A nanobody against a Methylobacterium DUF1508 protein

The starting design was a 116-residue nanobody, modelled against a helix and the neighboring strands of a DUF1508 domain-containing protein from Methylobacterium. All structures and changes in binding were computed, not measured.

Target sequence: MEFRVEQEQPGQWGWRLLGPRGVTLLRSDETYGSQVQASAAATAFARLVVQASRRMTAPAPVVVLP

Starting nanobody: QVQLQESGGGLVQAGGSLRLSCVASGRISSSNIMVWFRQAPGKERKFVAAIANDETYYAESVKGRFTISRDNAKNTVHLQMNSLKPEDTAVYYCHSLNLLTYARYWGKGTQVTVSS

Predicted starting complex, target first:
């Protein structure tokens, strides 16, 4: 399970939470103007993932795609 | 298997308030993220708010106006919607995601209509 931060259109970044086999479990509602903003939003959402996943020993990795 | 049932939708004037409820039948554990989505006519389903245990997360468009909460004893999630705008008009869906099993369930939705 991982977060993916990617540019959907030039200047429109978003995040997705991916499960097994790359299935999108959740995605950001809005787009962000920068990679940094989208990564920060994914990190904020990751607090819920940590709370709901007691078996995780580390936060879900965030993968940034060009 | 989990079944989700939303209630509390209706017609309200702009500036008004509504409280949505989502009752789960079946097992919902601390490994679940509970989410509200909404879908306006002709548009894709959009994230509104999520809750896992004590952590919450909101779409920017609803921050300060909507509050998600969970009553574990009643297996229920609520969405308190204040300062409603016509742009909030949509079918609101309850969604459950289990992070251990990846099981996902959707409710049938409840209509919210905000008139000017």
């Amino acid at each position: 399970m991982e977060f993916r931060v990617e540019q959907e259109q030039p200047g429109q970044w978003g995040w997705r939470l991916l499960g097994p086999r790359g299935v999108t479990l959740l995605r950001s509602d809005e787009t962000y103007g920068s990679q940094v903003q989208a990564s920060a939003a994914a990190t904020a959402f990751a607090r819920l993932v940590v709370q709901a996943s007691r078996r995780m020993t580390a936060p879900a990795p965030v993968v940034v795609l060009p | 298997q989990v079944q989700l049932q939303e209630s509390g939708g209706g017609l309200v004037q702009a500036g008004g308030s509504l409280r949505l409820s989502c009752v789960a039948s079946g097992r919902i554990s601390s490994s679940n993220i509970m989410v509200w989505f909404r879908q306006a006519p002709g548009k894709e389903r959009k994230f509104v708010a999520a809750i896992a245990n004590d952590e919450t997360y909101y779409a920017e468009s609803v921050k300060g106006r909507f509050t998600i909460s969970r009553d574990n004893a009643k297996n229920t999630v609520h969405l308190q919607m204040n300062s409603l705008k016509p742009e909030d008009t949509a079918v609101y869906y309850c969604h459950s995601l289990n992070l251990l099993t990846y099981a996902r369930y959707w409710g049938k939705g409840t209509q919210v209509t905000v008139s000017s």

Residues are numbered sequentially along each chain, not by an antibody scheme. The binder's Ile33, in CDR1, and Tyr57, in CDR2, lay against Phe45 and Leu48 of the target helix, while its Glu55 formed a salt bridge with target Arg47. In CDR3, Leu99 reached target Met1, Val49 and Ala52, and Leu97, Tyr102 and Arg104 gathered around target Leu25 on a strand. Each mutant of the binder was compared with the baseline, the best design up to that point.

The first mutant, with arginine in place of Tyr102, scored below the starting design. The tyrosine ring had rested on target Pro20 and Leu25, a nonpolar surface that probably suited a charged side chain less well. The arginine could not be placed reliably, and the edit was dropped.

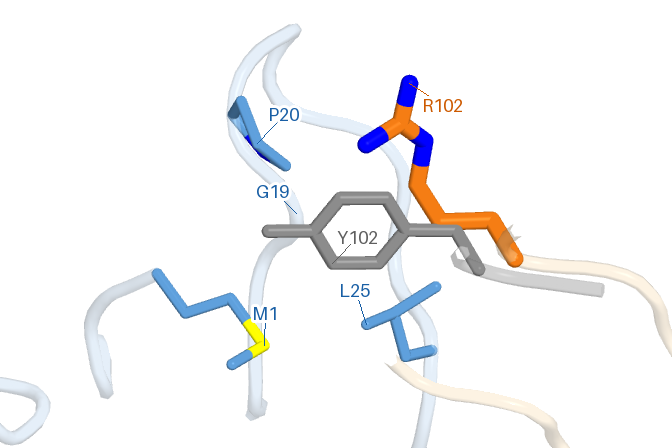
Arginine (orange) in place of Tyr102 (gray), with target Met1, Gly19, Pro20 and Leu25 (blue). Each close-up shows one of several predicted models, with close polar atoms joined by dashes; the text counts only contacts that most of the models share.

Glutamate in place of Leu100 was predicted to bind more tightly. Neither side chain at this CDR3 position made a lasting contact with the target. A backbone hydrogen bond appeared between binder Phe47 and target Asp29, but the local contacts did not explain the gain. This mutant became the baseline.

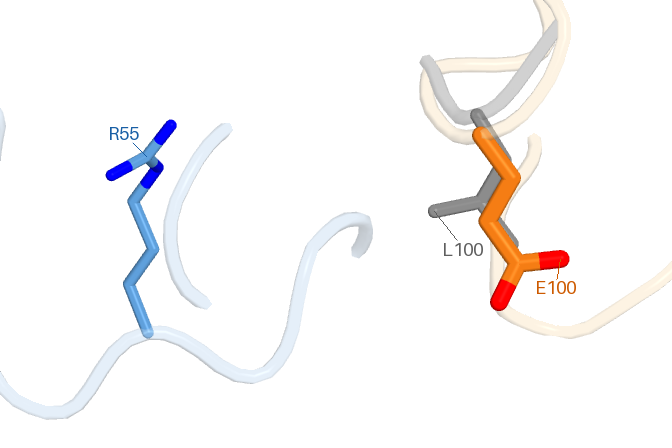
Glutamate in place of Leu100, near target Arg55.

Tyrosine in place of Asn53, together with phenylalanine in place of Arg104, was strongly disfavored by the calculation. Asn53 in CDR2 had hydrogen-bonded to target Gln51, and Arg104 had lain against target Leu25. Rigid rings may have fitted these sites poorly, but the pose was uncertain and neither edit could be singled out.

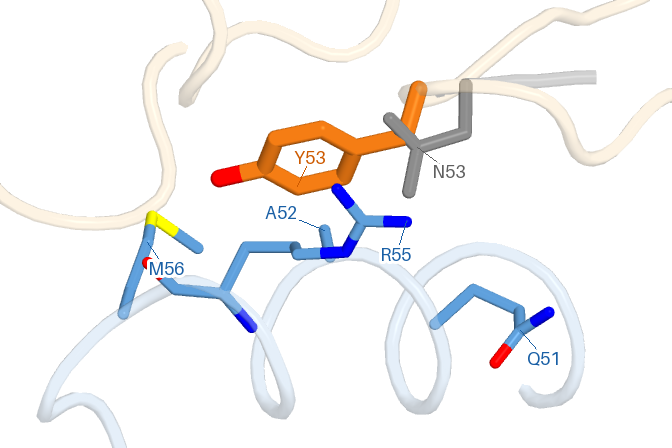
Tyrosine in place of Asn53, with target Gln51, Ala52, Arg55 and Met56.

With serine in place of Asn32 and glycine in place of Ala59, predicted binding was stronger. Position 32, in CDR1, only grazed target Ala52 before and after, while position 59, in CDR2, lost a faint contact with target Glu30. The binder's framework gained a contact between its Glu60 and target Tyr32 but lost others with target Arg27 and Asp29, leaving no clear reason for the improvement. Both edits joined Glu100 in the baseline.

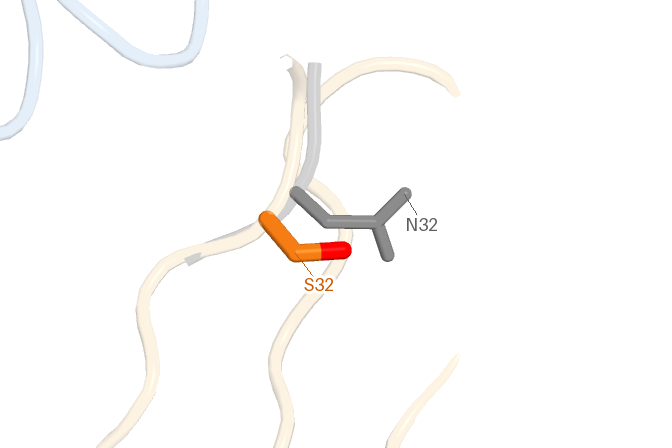
Serine in place of Asn32, with no target residue near enough to draw.

Isoleucine in place of Tyr57 scored far below this new baseline. The tyrosine had hydrogen-bonded to target Trp15 and Tyr32 while packing against Trp15, Ala44, Phe45 and Leu48. Isoleucine kept the three helix contacts but lost those with Trp15 and Tyr32. Hydrophobicity alone apparently could not replace a long ring tipped with a hydroxyl.

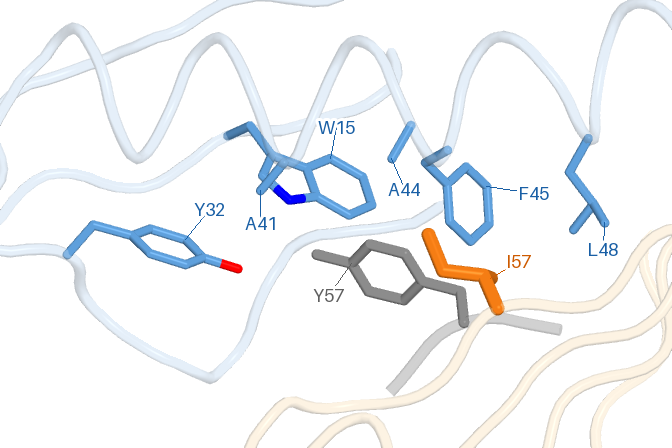
Isoleucine in place of Tyr57, with target Trp15, Tyr32, Ala44, Phe45 and Leu48.

Leucine in place of Ser31 and phenylalanine in place of Ile33 were together predicted to be very damaging. Leu31 found no stable partner, whereas Phe33 kept target Phe45 and Leu48 and added Leu26 and Ala52. However, binder Ser30, Asn53 and Glu55 each lost a contact, so the extra bulk in CDR1 may have shifted the surrounding interface.

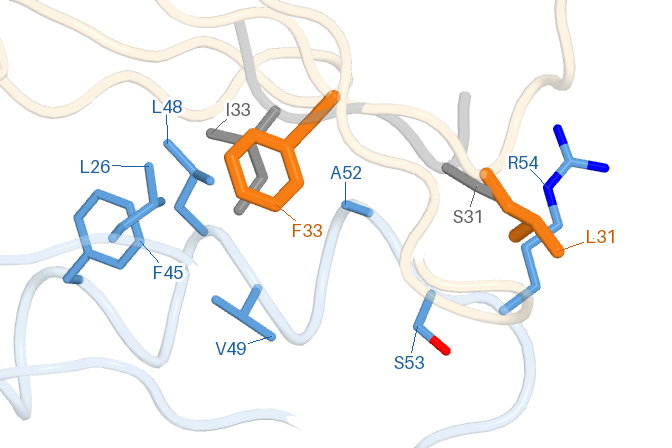
Leucine in place of Ser31 and phenylalanine in place of Ile33, with target Leu26, Phe45, Leu48, Ala52 and Arg54.

A mutant carrying threonine in place of Ile33 and tyrosine in place of Leu97 was predicted to bind much more weakly. Ile33 had covered target Phe45 and Leu48, and Leu97 target Leu25 and Leu26. Both edits brought hydroxyl groups to nonpolar patches, a plausible cost, although no dependable pose emerged to support that reading.

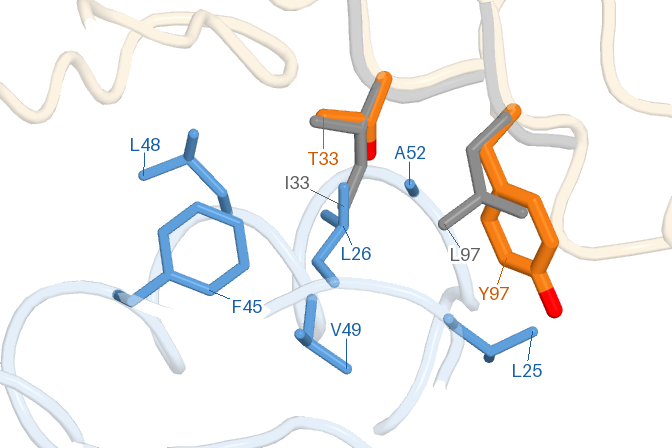
Threonine in place of Ile33 and tyrosine in place of Leu97, overlaid on the baseline pose, with target Leu25, Leu26, Phe45 and Leu48.

Predicted binding was also much weaker with serine in place of Leu99. The leucine had contacted target Met1, Val49, Ala52 and Ser53. Serine retained only Ala52, and its new hydrogen bond to that residue's backbone seemingly did not repay the lost nonpolar packing.

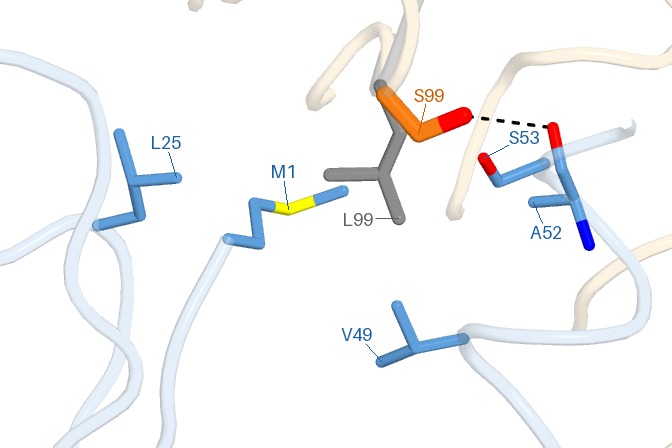
Serine in place of Leu99, with target Met1, Val49, Ala52 and Ser53.

The calculation strongly disfavored phenylalanine in place of Ile51 combined with threonine in place of Leu99. Position 51, in CDR2, merely brushed target Leu48 in either form. Threonine held target Met1 and Ala52 but lost Val49 and Ser53. Its shorter reach may have mattered, though an effect of Phe51 could not be excluded.

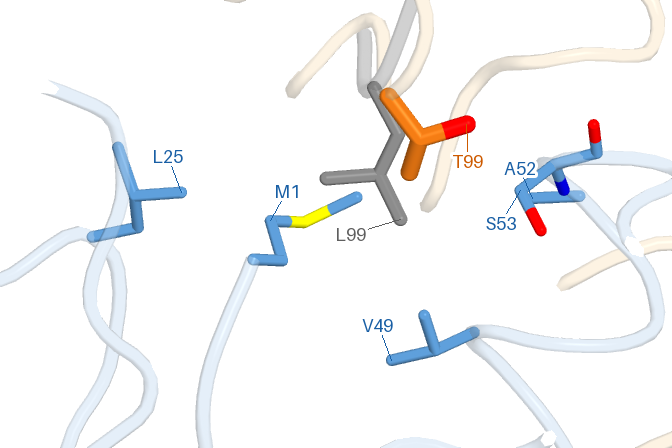
Threonine in place of Leu99, with target Met1, Val49, Ala52 and Ser53.

Threonine in place of Ser31 and tryptophan in place of Tyr102 were predicted to be tolerated, scoring about level with the baseline. Tryptophan kept the tyrosine's contacts with target Met1, Pro20 and Leu25, suggesting that another aromatic ring could serve there. Thr31 reached target Arg55 and Met56, but binder Ser30 lost its hydrogen bond to target Arg54. Neither edit was carried forward.

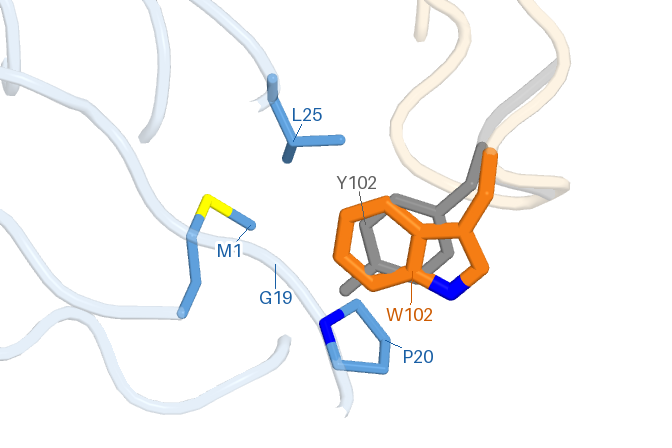
Tryptophan in place of Tyr102, with target Met1, Pro20 and Leu25.

Tyrosine in place of Ile33 scored far below the baseline. The isoleucine had sat against target Phe45 and Leu48, and the mutant gave no trustworthy pose. A large ring with a polar tip was probably hard to accommodate on this hydrophobic face of the helix.

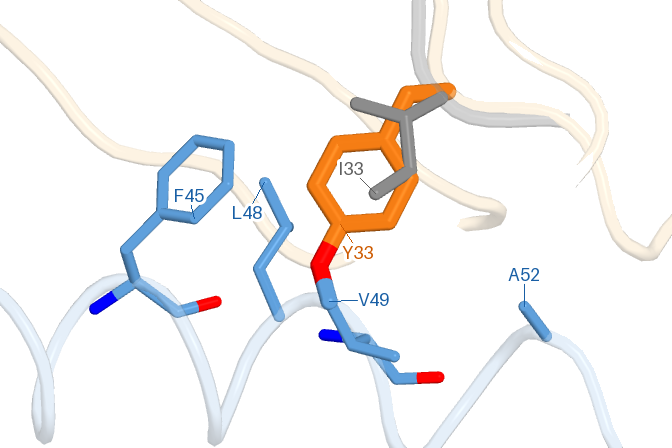
Tyrosine in place of Ile33, with target Phe45, Leu48, Val49 and Ala52.

Pairing isoleucine in place of Val35 with glutamine in place of Arg104 made predicted binding much weaker. Position 35, in CDR1, still touched target Leu26, but the binder's nearby Phe37 no longer did. Glutamine lacked the arginine's hydrogen bond to the backbone of target Thr24. Crowding at one site or shorter reach at the other could have been responsible.

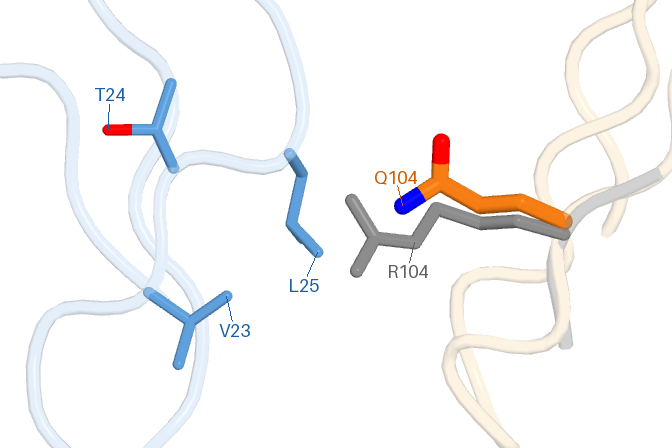
Glutamine in place of Arg104, with target Val23, Thr24 and Leu25.

Arginine in place of Ser30, with serine in place of Tyr57, was predicted to be highly damaging. Arg30 traded a hydrogen bond to target Arg54 for packing that brought two positive charges together. Ser57 still touched target Phe45 and Leu48 but lost Trp15, Tyr32 and Ala44. Repulsion and lost packing may both have contributed.

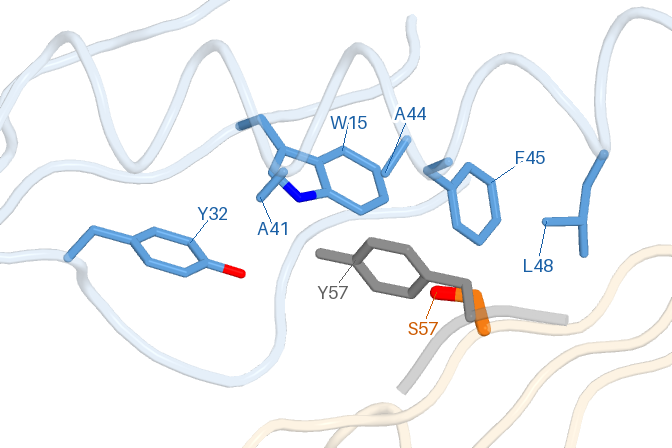
Serine in place of Tyr57, with target Trp15, Tyr32, Phe45 and Leu48.

The mutant with tryptophan in place of Leu99 was predicted to bind far more weakly. The indole contacted target Met1, Ala52 and Ser53 but missed Val49, as serine and threonine had, and binder Ser30, Asn53 and Glu55 lost contacts too. The site thus appeared to depend on the shape of leucine as well as its nonpolar character.

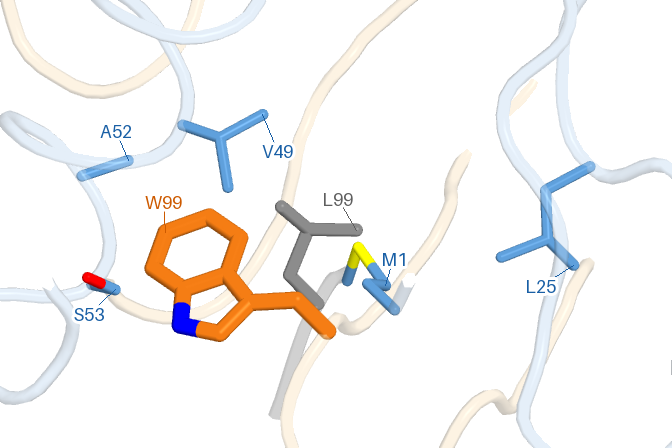
Tryptophan in place of Leu99, with target Met1, Val49, Ala52 and Ser53.

Serine in place of Tyr57 and alanine in place of Leu99 together scored far below the baseline. Ser57 retained only target Phe45, and Ala99 lost target Met1 and Val49. Binder Ser31 and Glu100 formed new hydrogen bonds to the target backbone, which apparently could not offset the shortening of two well-packed side chains.

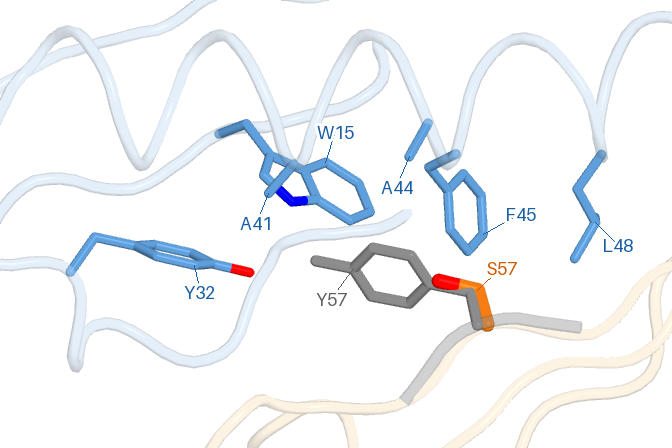
Serine in place of Tyr57, near target Trp15, Tyr32, Ala44 and Phe45.

Alanine in place of Tyr57, accompanied by serine in place of Arg104, was heavily disfavored by the calculation. The edits removed the groups that had hydrogen-bonded to target Trp15, Tyr32 and Thr24. That loss was a likely cause, but the mutant's pose was too uncertain to show what remained.

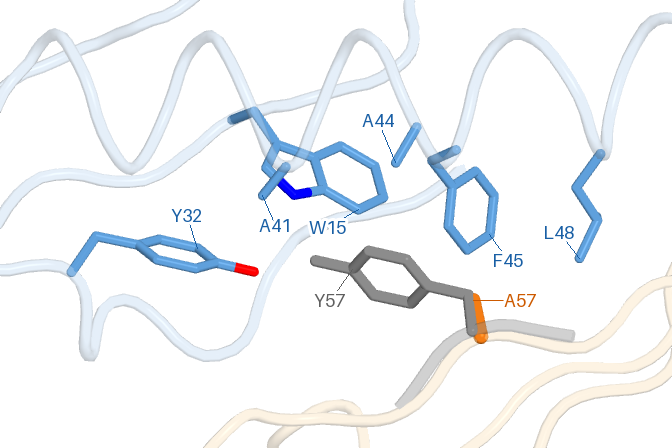
Alanine in place of Tyr57, with target Trp15, Tyr32, Phe45 and Leu48.

With phenylalanine in place of Ser31 and tyrosine in place of Glu55, predicted binding was much weaker. Phe31 settled against target Ser53 and Arg54. Tyr55 kept the glutamate's packing against target Arg47, Leu48 and Gln51 but, being uncharged, could not form the salt bridge. The missing ion pair offered one explanation, although the edits were not tested separately.

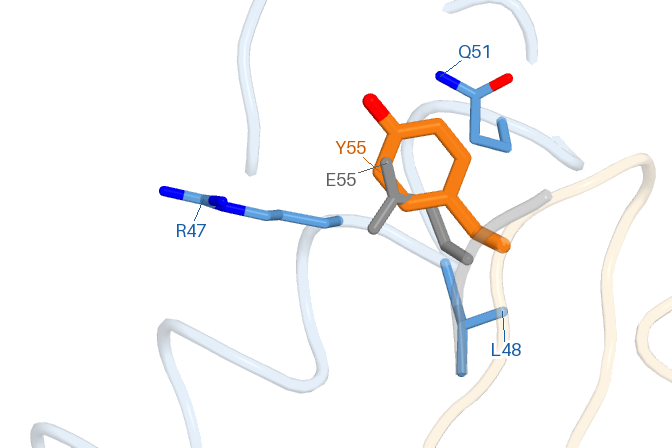
Tyrosine in place of Glu55, with target Arg47, Leu48 and Gln51.

Arginine in place of Tyr102, tried again on the current baseline, scored far below it. This time the arginine could be placed, touching target Pro20 and Leu25 but not Met1. Alongside the tolerated mutant containing Trp102, this suggested that the patch preferred a broad aromatic face to a flexible, charged chain.

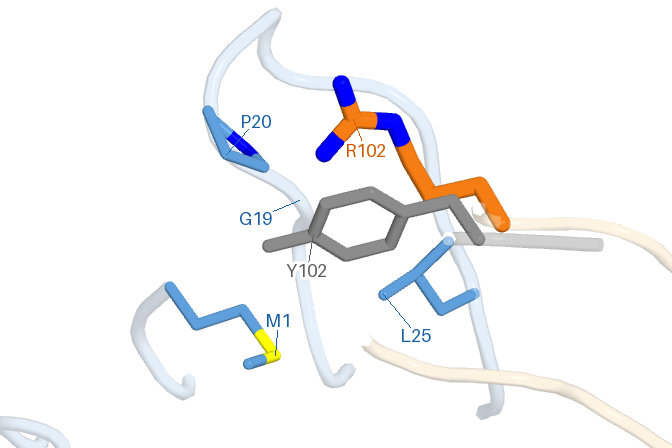
Arginine in place of Tyr102, with target Met1, Pro20 and Leu25.

Tryptophan in place of Tyr57 was predicted to be severely damaging. It stayed against target Phe45 and Leu48 but lost Ala44 and the hydrogen bonds to Trp15 and Tyr32. Like the smaller replacements, it presumably could not reproduce the position of the tyrosine hydroxyl.

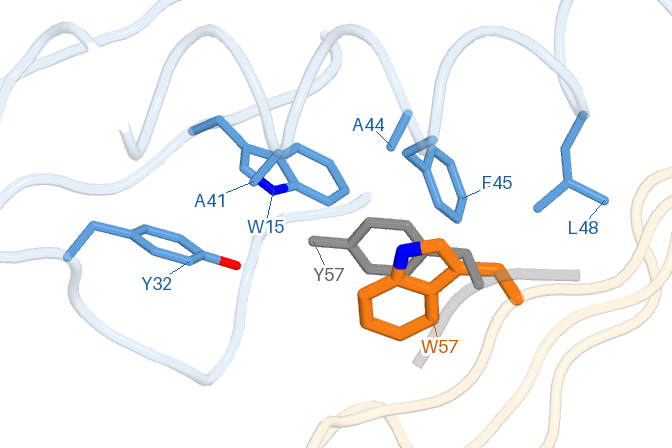
Tryptophan in place of Tyr57, with target Trp15, Tyr32, Ala44, Phe45 and Leu48.

The best design overall carried serine in place of Asn32, glycine in place of Ala59 and glutamate in place of Leu100. It scored far above the starting design, and its interface was predicted with moderate confidence.

Final nanobody: QVQLQESGGGLVQAGGSLRLSCVASGRISSSSIMVWFRQAPGKERKFVAAIANDETYYGESVKGRFTISRDNAKNTVHLQMNSLKPEDTAVYYCHSLNLETYARYWGKGTQVTVSS

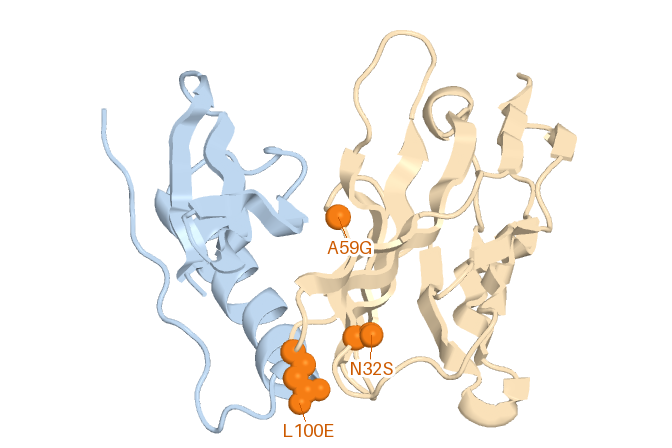
The final complex, with the target pale blue, the binder pale orange and the edits Ser32, Gly59 and Glu100 marked by orange spheres.

For this target, the predictions favored a binder that covered the nonpolar helix face and adjoining strand with closely fitting side chains. They favored tyrosine at position 57, packing on the helix while hydrogen-bonding to target Trp15 and Tyr32; isoleucine at 33, against target Phe45 and Leu48; leucine at 99, reaching target Val49; and an aromatic ring at 102, over target Met1, Pro20 and Leu25. Paired edits gave less direct support for keeping binder Val35 and Leu97 against target Leu26, a negative charge at 55 opposite target Arg47, and the hydrogen bonds of binder Ser30, Asn53 and Arg104.

The calculation disfavored shrinking or enlarging Tyr57 and Leu99, putting a ring at 33, and putting arginine at 102. The predicted gains came from positions with little or no direct target contact, in mutants that kept the main interface side chains unchanged.